Researcher: The target is large ribosomal subunit protein bL9, from Pseudomonadota.

Target sequence: MLKVVLLEKIKKNWDIGSIVSVKNGFARNFLIPSNKAKIATKQNIEEISLKKASLEAKDQEFKQKQEKIAEKIKSLTYTKEIASKDNGELFGSISVSDIFTYLKDQDLNIEKKMIKLGEKIKISGNHNVEIDLHPELSCTLNIEILSPKSSS

Starting binder: SDDARARFESVMLDLVRENIAIDNSELKRVLRRLARRSGDPEFRRQLLGYVRIAEADDAAEAASQ

A model of the two together, with the target as the first chain:
């Protein structure tokens, strides 16, 4: 087990400045590389304690920016035409990178890791993809894949 | 690739919020299941790569008891 001090809110009771004990691999291969925590040395704990109010204020500013992005995303429909088989299976797919690029083209700058897509979209029709913009804020992007019928 | 890493980080964040990522036993089961279901070899490698890290942590912990 390794103690870490959090740099951001992750979930209930895991707030900025919280000291949590986690598996060594979880800290070293997820939390620390993603800049979500530092090793809980005395120096790091003291540094974060002094900066806590500033970090919380920055998080609230970030959350407010993300709220505006969420409202825009709720008003969007990502529409794309992709040929499909009769059963709706696409001759292509929609990936995290495709969604990221679409949102960037809409002047919405988010991180790819915020896009919650389990598998590439390979079926035509309407799809809803969750976007986690902040620990306390998520929204849904509507994706509409139109399969032009040869019978157009 | 960037897509595979982003998907992996998204999964890990979900699992920590569900309290699964704190328990390596449950975490390994979930990640193995997702790896079996995934058709993306790069994403599968990310999931199974972390399973090996979790196994090494568990082995080190058992040896120190």
């Amino acid at each position: 087990m390794l103690k870490v001090v959090l740099l951001e809110k992750i979930k209930k009771n895991w707030d900025i400045g919280s000291i949590v004990s986690v598996k060594n691999g979880f800290a070293r291969n997820f939390l620390i590389p993603s800049n979500k925590a530092k090793i809980a040395t005395k120096q790091n704990i003291e540094e974060i304690s002094l900066k806590k109010a500033s970090l919380e204020a920055k998080d609230q500013e970030f959350k407010q920016k993300q709220e505006k992005i969420a409202e825009k995303i709720k008003s969007l429909t990502y529409t794309k035409e992709i040929a499909s088989k009769d059963n709706g299976e696409l001759f292509g797919s929609i990936s995290v990178s495709d969604i990221f690029t679409y949102l960037k083209d809409q002047d919405l700058n988010i991180e790819k890791k915020m896009i919650k897509l389990g598998e590439k979209i390979k079926i035509s029709g309407n799809h809803n993809v969750e976007i986690d913009l902040h620990p306390e804020l998520s929204c849904t992007l509507n994706i509409e894949i139109l399969s032009p019928k040869s019978s157009s | 690739s960037d897509d595979a890493r982003a998907r992996f980080e998204s999964v890990m964040l979900d699992l920590v919020r569900e309290n699964i990522a704190i328990d390596n036993s449950e975490l390994k089961r979930v990640l193995r299941r997702l790896a079996r279901r995934s058709g993306d070899p790069e994403f599968r490698r990310q999931l199974l790569g972390y399973v090996r890290i979790a196994e090494a942590d568990d082995a080190a912990e058992a040896a120190s008891q």

Modeller: All structures and binding changes here are computer predictions, not laboratory measurements.

Researcher: What do R7E and M12K do to the binder? In its first helix, R7 touches target V96, hydrogen-bonds to G118's backbone and pairs with E119, while M12 rests against target F26 and F30.

Modeller: The mutant ranks far lower and has no reliable binding pose. Glutamate would face an acidic partner, and lysine would bring charge to an aromatic patch, so either could be responsible.

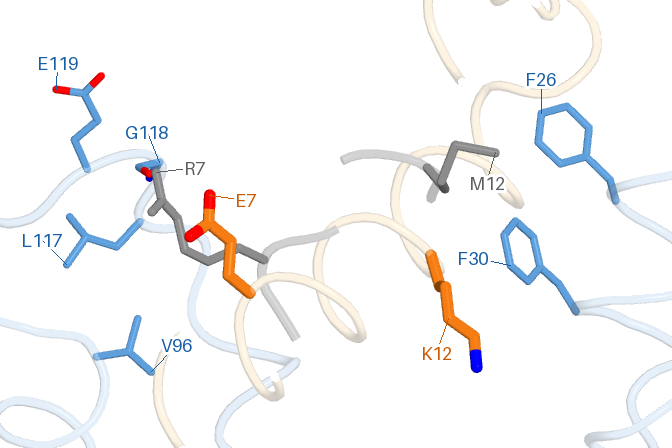
R7E and M12K near target F26, F30 and E119, with old side chains gray, new ones orange and target residues blue. Here and below, any dashes link polar atoms that lie close in one sampled model; the description keeps to bonds found in a majority of the models.

Researcher: What about I20L with Y50F? Loop residue I20 has no steady contact. Y50, in the third helix, meets target G25, F26 and N29 and hydrogen-bonds to F26's backbone.

Modeller: The modelled interaction gets stronger, making this the baseline. F50 gives up the hydrogen bond but reaches target F30, and binder L13 gains contact with target F30 and K36. A nonpolar ring may suit this patch better, though L20 could contribute without touching the target.

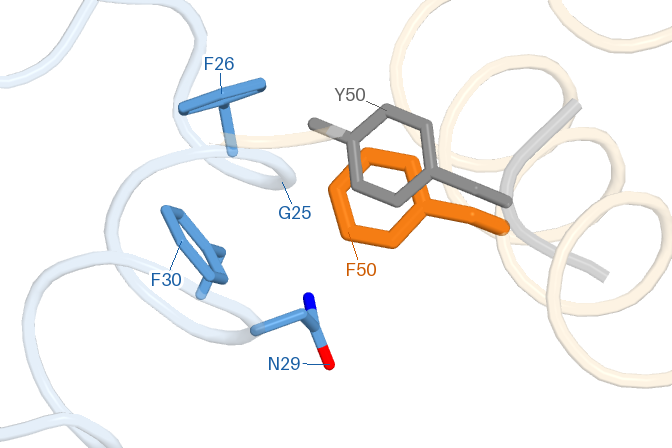
Y50F beside target G25, F26, N29 and F30.

Researcher: And S10Q, N19E and I53S? S10 hydrogen-bonds to target K116, N19 does so to K11, and I53 lies against target G25 and N29.

Modeller: They are predicted to impair binding severely. E19 gains a salt bridge to target K11 and S53 a hydrogen bond to N29, but Q10 only touches K116. The new polar contacts apparently cannot replace serine's bonds and isoleucine's packing.

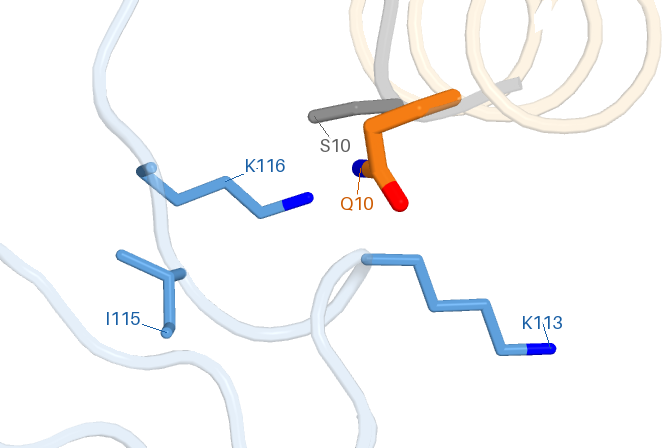
S10Q near target K113 and K116.

Researcher: Suppose S10K replaces that K116-binding serine, and E9D shortens a side chain touching target K113?

Modeller: That ranks lower. K10 forms a salt bridge with target D132 but loses the hydrogen bonds to K116, and D9 only grazes target F30 and K113. Either loss might outweigh the new bridge.

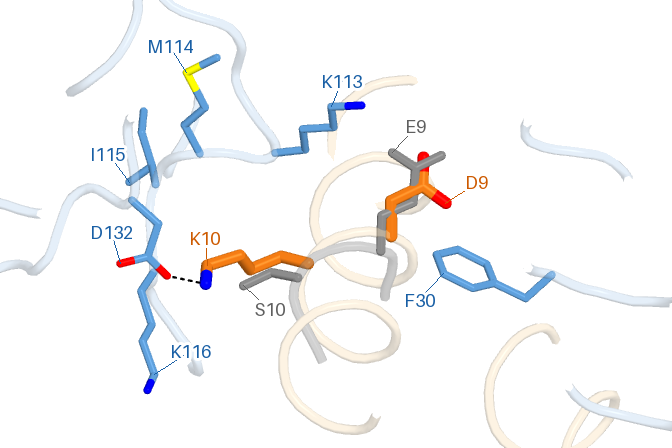
S10K and E9D near target F30, K113, K116 and D132.

Researcher: How do I22S, R37E and S64A fare? Loop residue I22 touches target M1 and V22, R37 brushes target E119, and S64 has no regular partner.

Modeller: This mutant outperforms the baseline in silico and replaces it. S22 keeps only the contact with target M1, E37 still brushes E119, and A64 stays clear. The contacts don't explain the gain.

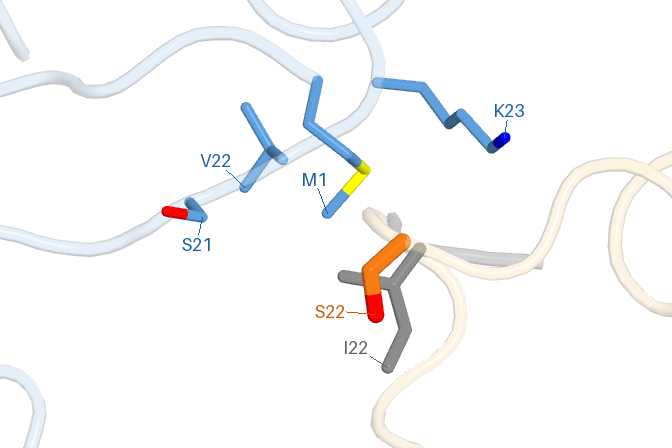
I22S beside target M1 and V22.

Researcher: What of L27K and E55D? L27, in the second helix, touches target F26, while E55 makes no lasting contact.

Modeller: The ranking is essentially unchanged, so the baseline stays. K27 still touches target F26, perhaps because lysine's hydrocarbon stem can stand in for leucine.

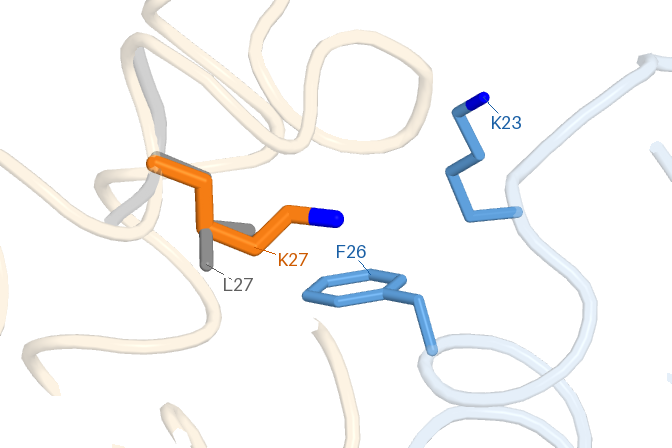
L27K near target K23 and F26.

Researcher: Take L13D, N19H and I53T. L13 lies against target F30 and K36, N19 bonds to target K11, and I53 covers target G25 and N29.

Modeller: The modelled interaction gets much weaker. D13 pairs with target K36 and K113, but binder E9 loses its own bridge to K113. H19 drops the K11 bond, and T53 keeps only N29. Reduced nonpolar packing is one plausible cause.

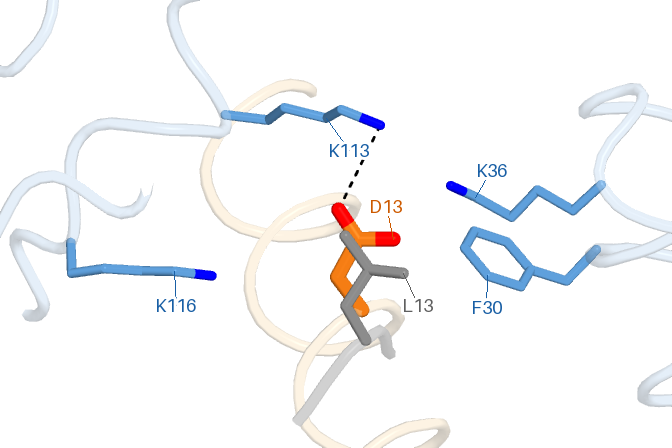
L13D among target F30, K36 and K113.

Researcher: And S10N with D57Y? S10 bonds to target K116, while D57 touches target N24 and hydrogen-bonds to G25's backbone.

Modeller: The pair underperforms badly in silico. N10 bonds to target K113's backbone instead. Y57 contacts target N24, G25 and R28 without the hydrogen bond, and binder I53 loses G25. Both sites may depend on precisely placed short side chains.

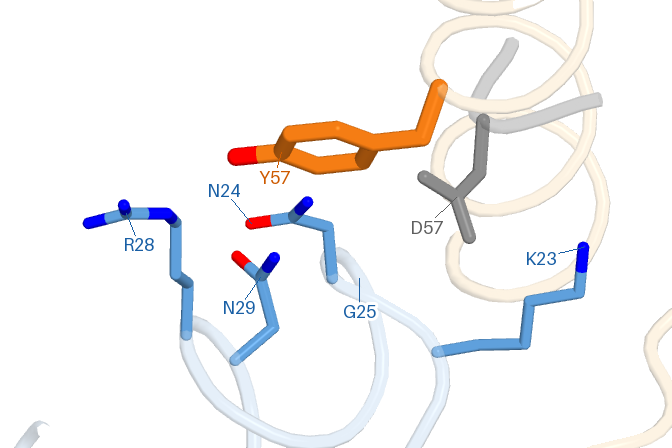
D57Y near target N24, G25 and R28.

Researcher: What happens with S10A, A21I and F50M? Besides S10's bonds to target K116, A21 touches target V22 and F26 and shares a backbone hydrogen bond with K23. F50 meets target F26 and N29.

Modeller: The prediction is impaired binding. A10 loses the K116 bonds, I21 reaches target W14 but loses V22 and K23, and M50 retains only F26. The cost could come from any of them.

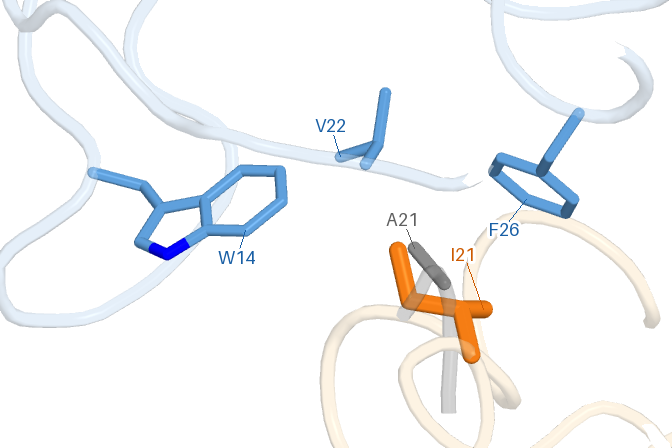
A21I near target W14, V22 and F26.

Researcher: Consider M12G, D14N and D58G. M12 sits against target F26 and F30, D14 pairs with target K116, and D58 skims target K23.

Modeller: This ranks far lower, with no dependable placement on the target. The mutations remove a hydrophobic side chain and a salt-bridging charge, and glycines may also loosen the helices.

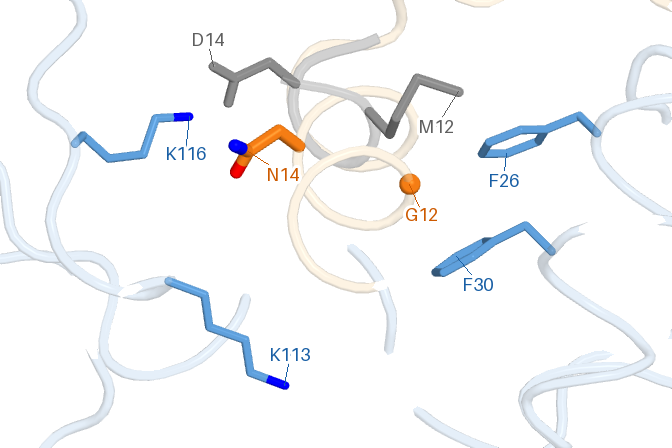
M12G and D14N near target F26, F30 and K116.

Researcher: How about D3Y, V16Y and R17E? D3 bonds to target S97 and pairs with K112. V16 nestles among target I10, K11, W14 and F26, and R17 pairs with target D132, though close to K116's like charge.

Modeller: Predicted binding suffers greatly. Y3 only grazes target V96 and K112, Y16 keeps just K11 and W14, and E17 has no steady partner. Tyrosine may be too large for valine's niche, but the lost salt bridges could matter as much.

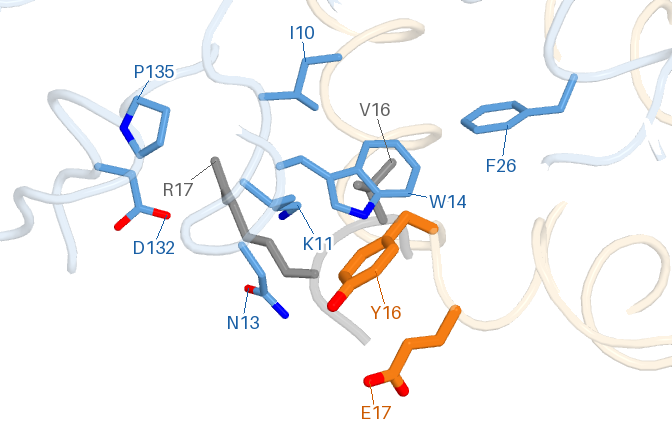
V16Y and R17E near target I10, K11, W14, F26 and D132.

Researcher: And A6E with L13D? A6 sits against target K112 and K113, and L13 against F30 and K36.

Modeller: It underperforms in silico. D13 again pairs with target K36 and K113. E6 bonds to K113's backbone but approaches acidic target E111, and binder D2 loses K112. Repulsion, crowding or the missing leucine could explain it.

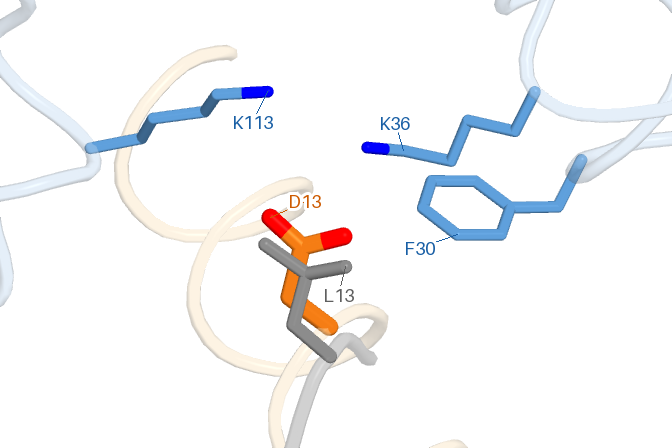
L13D beside target F30, K36 and K113.

Researcher: What about L27M, E37R and E55D? L27 touches target F26, E37 just reaches target E119, and E55 lacks a partner.

Modeller: The modelled interaction holds about steady, and the baseline stands. M27 keeps the F26 contact, and R37 only brushes E119. Restoring arginine has no evident cost here, which suggests R37E did not drive the earlier gain.

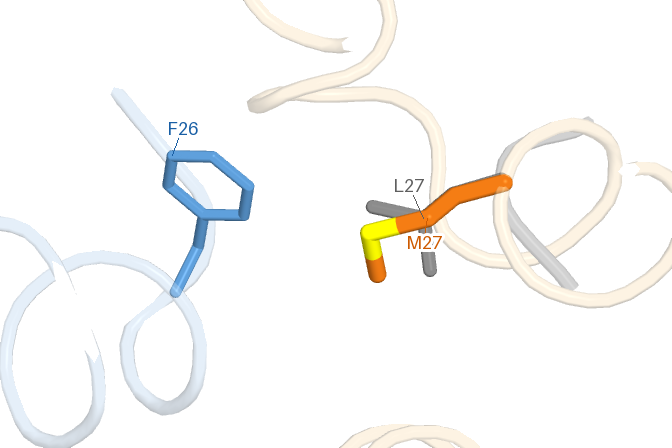
L27M beside target F26.

Researcher: Now A6L, R17Q and A21L? A6 contacts target K112 and K113, R17 pairs with D132, and A21 meets target V22, K23 and F26.

Modeller: These rank much lower. L6 has no stable contact, Q17 loses the salt bridge, and L21 trades target F26 and K23 for W14. Binder D2 also loses K112, so extra bulk may be displacing the helix's start.

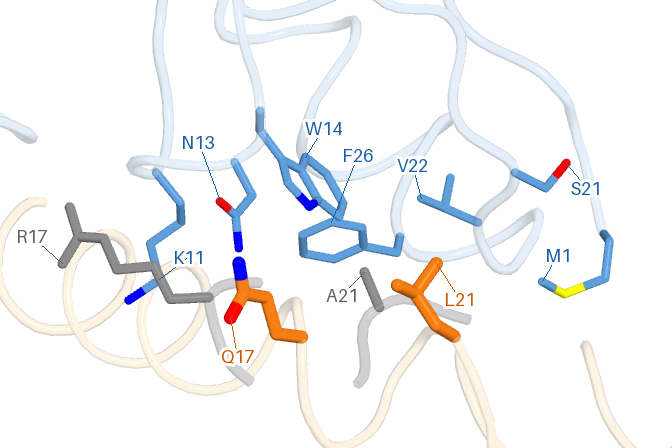
A21L and R17Q near target K11, W14, V22 and F26.

Researcher: What do M12Y, D23W and D57S give? M12 contacts target F26 and F30, D23 grazes target K23, and D57 bonds to target G25's backbone.

Modeller: A far lower ranking, and no trustworthy pose. Every mutant replacing M12 shares that result, hinting that methionine's flexible, nonpolar chain matters, although none changes it alone.

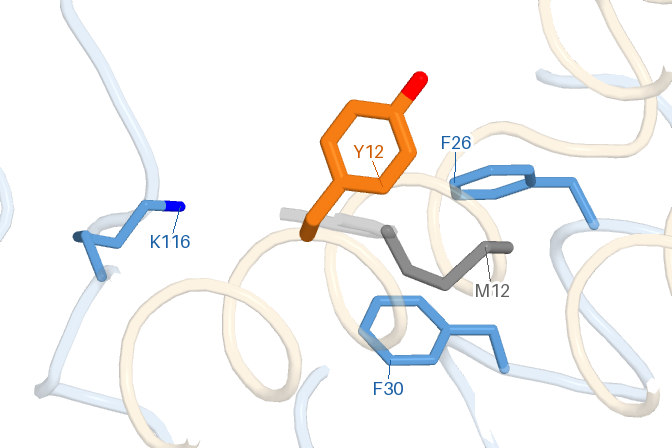
M12Y, overlaid on the earlier design's pose, near target F26, F30 and K116.

Researcher: And A6M, E37D and E61D? A6 lies against target K112 and K113, E37 skims E119, and E61 pairs with target K23.

Modeller: The modelled interaction weakens sharply. M6 keeps both lysine contacts and D61 keeps its bridge, while D37 loses touch with the target. Binder D2 loses target K112 and D3 its packing against S97, possibly because methionine crowds them away.

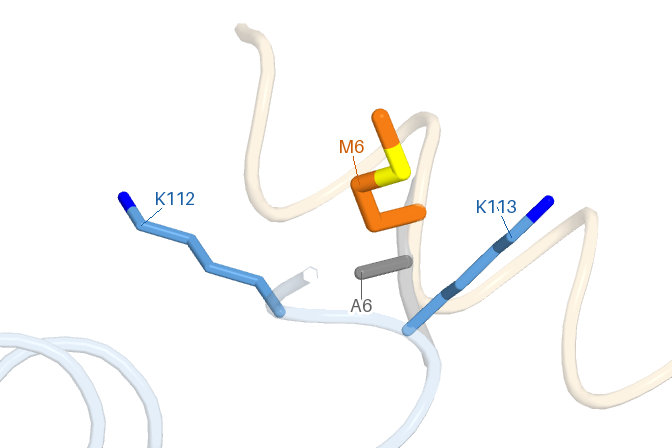
A6M beside target K112 and K113.

Researcher: What if A6M and E37D come with S38G instead? A6 meets those same target lysines, and both E37 and loop residue S38 lightly touch target E119.

Modeller: This too is predicted to impair binding heavily. M6 only grazes target K113, D37 and G38 make no steady contact, and binder D2 and D3 suffer the same losses. That fits crowding at position 6, but both mutants also carry E37D.

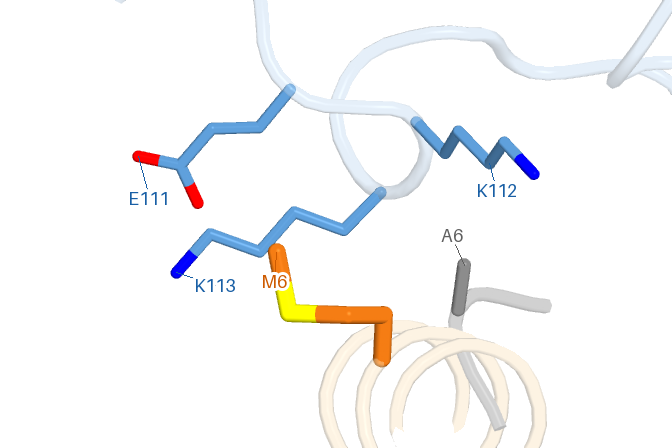
A6M near target E111, K112 and K113.

Researcher: Which design comes out best?

Modeller: The one carrying I20L, Y50F, I22S, R37E and S64A. It ranks far above the start, with a confidently predicted interface.

Final binder: SDDARARFESVMLDLVRENLASDNSELKRVLRRLARESGDPEFRRQLLGFVRIAEADDAAEAAAQ

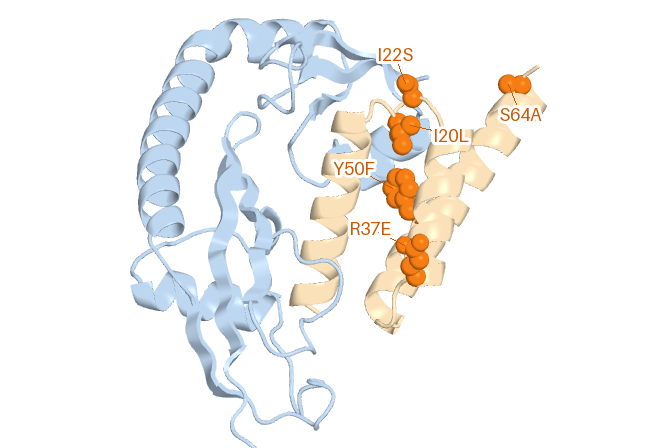
The final complex, with the target pale blue, the binder pale orange and side chains that differ from the start as orange spheres.

Researcher: So what does this target want from a binder?

Modeller: The predictions favor nonpolar side chains around target F26 and F30, supplied by binder M12, L13 and F50. Binder V16 fits beside target I10 and W14, and I53 against G25 and N29.

They also favor keeping the surrounding polar contacts. On the first helix, D2 and D3 pair with target K112, R7 with E119, E9 with K36 and K113, D14 with K116, and R17 with D132. Binder S10 hydrogen-bonds to target K116, N19 to K11, and D57 to G25's backbone.

Binder positions 27 and 55 appear tolerant. The predictions argue against enlarging A6 or A21, replacing S10 or M12, or trading L13's packing for salt bridges. Since the mutations come in groups, each position's role remains an inference.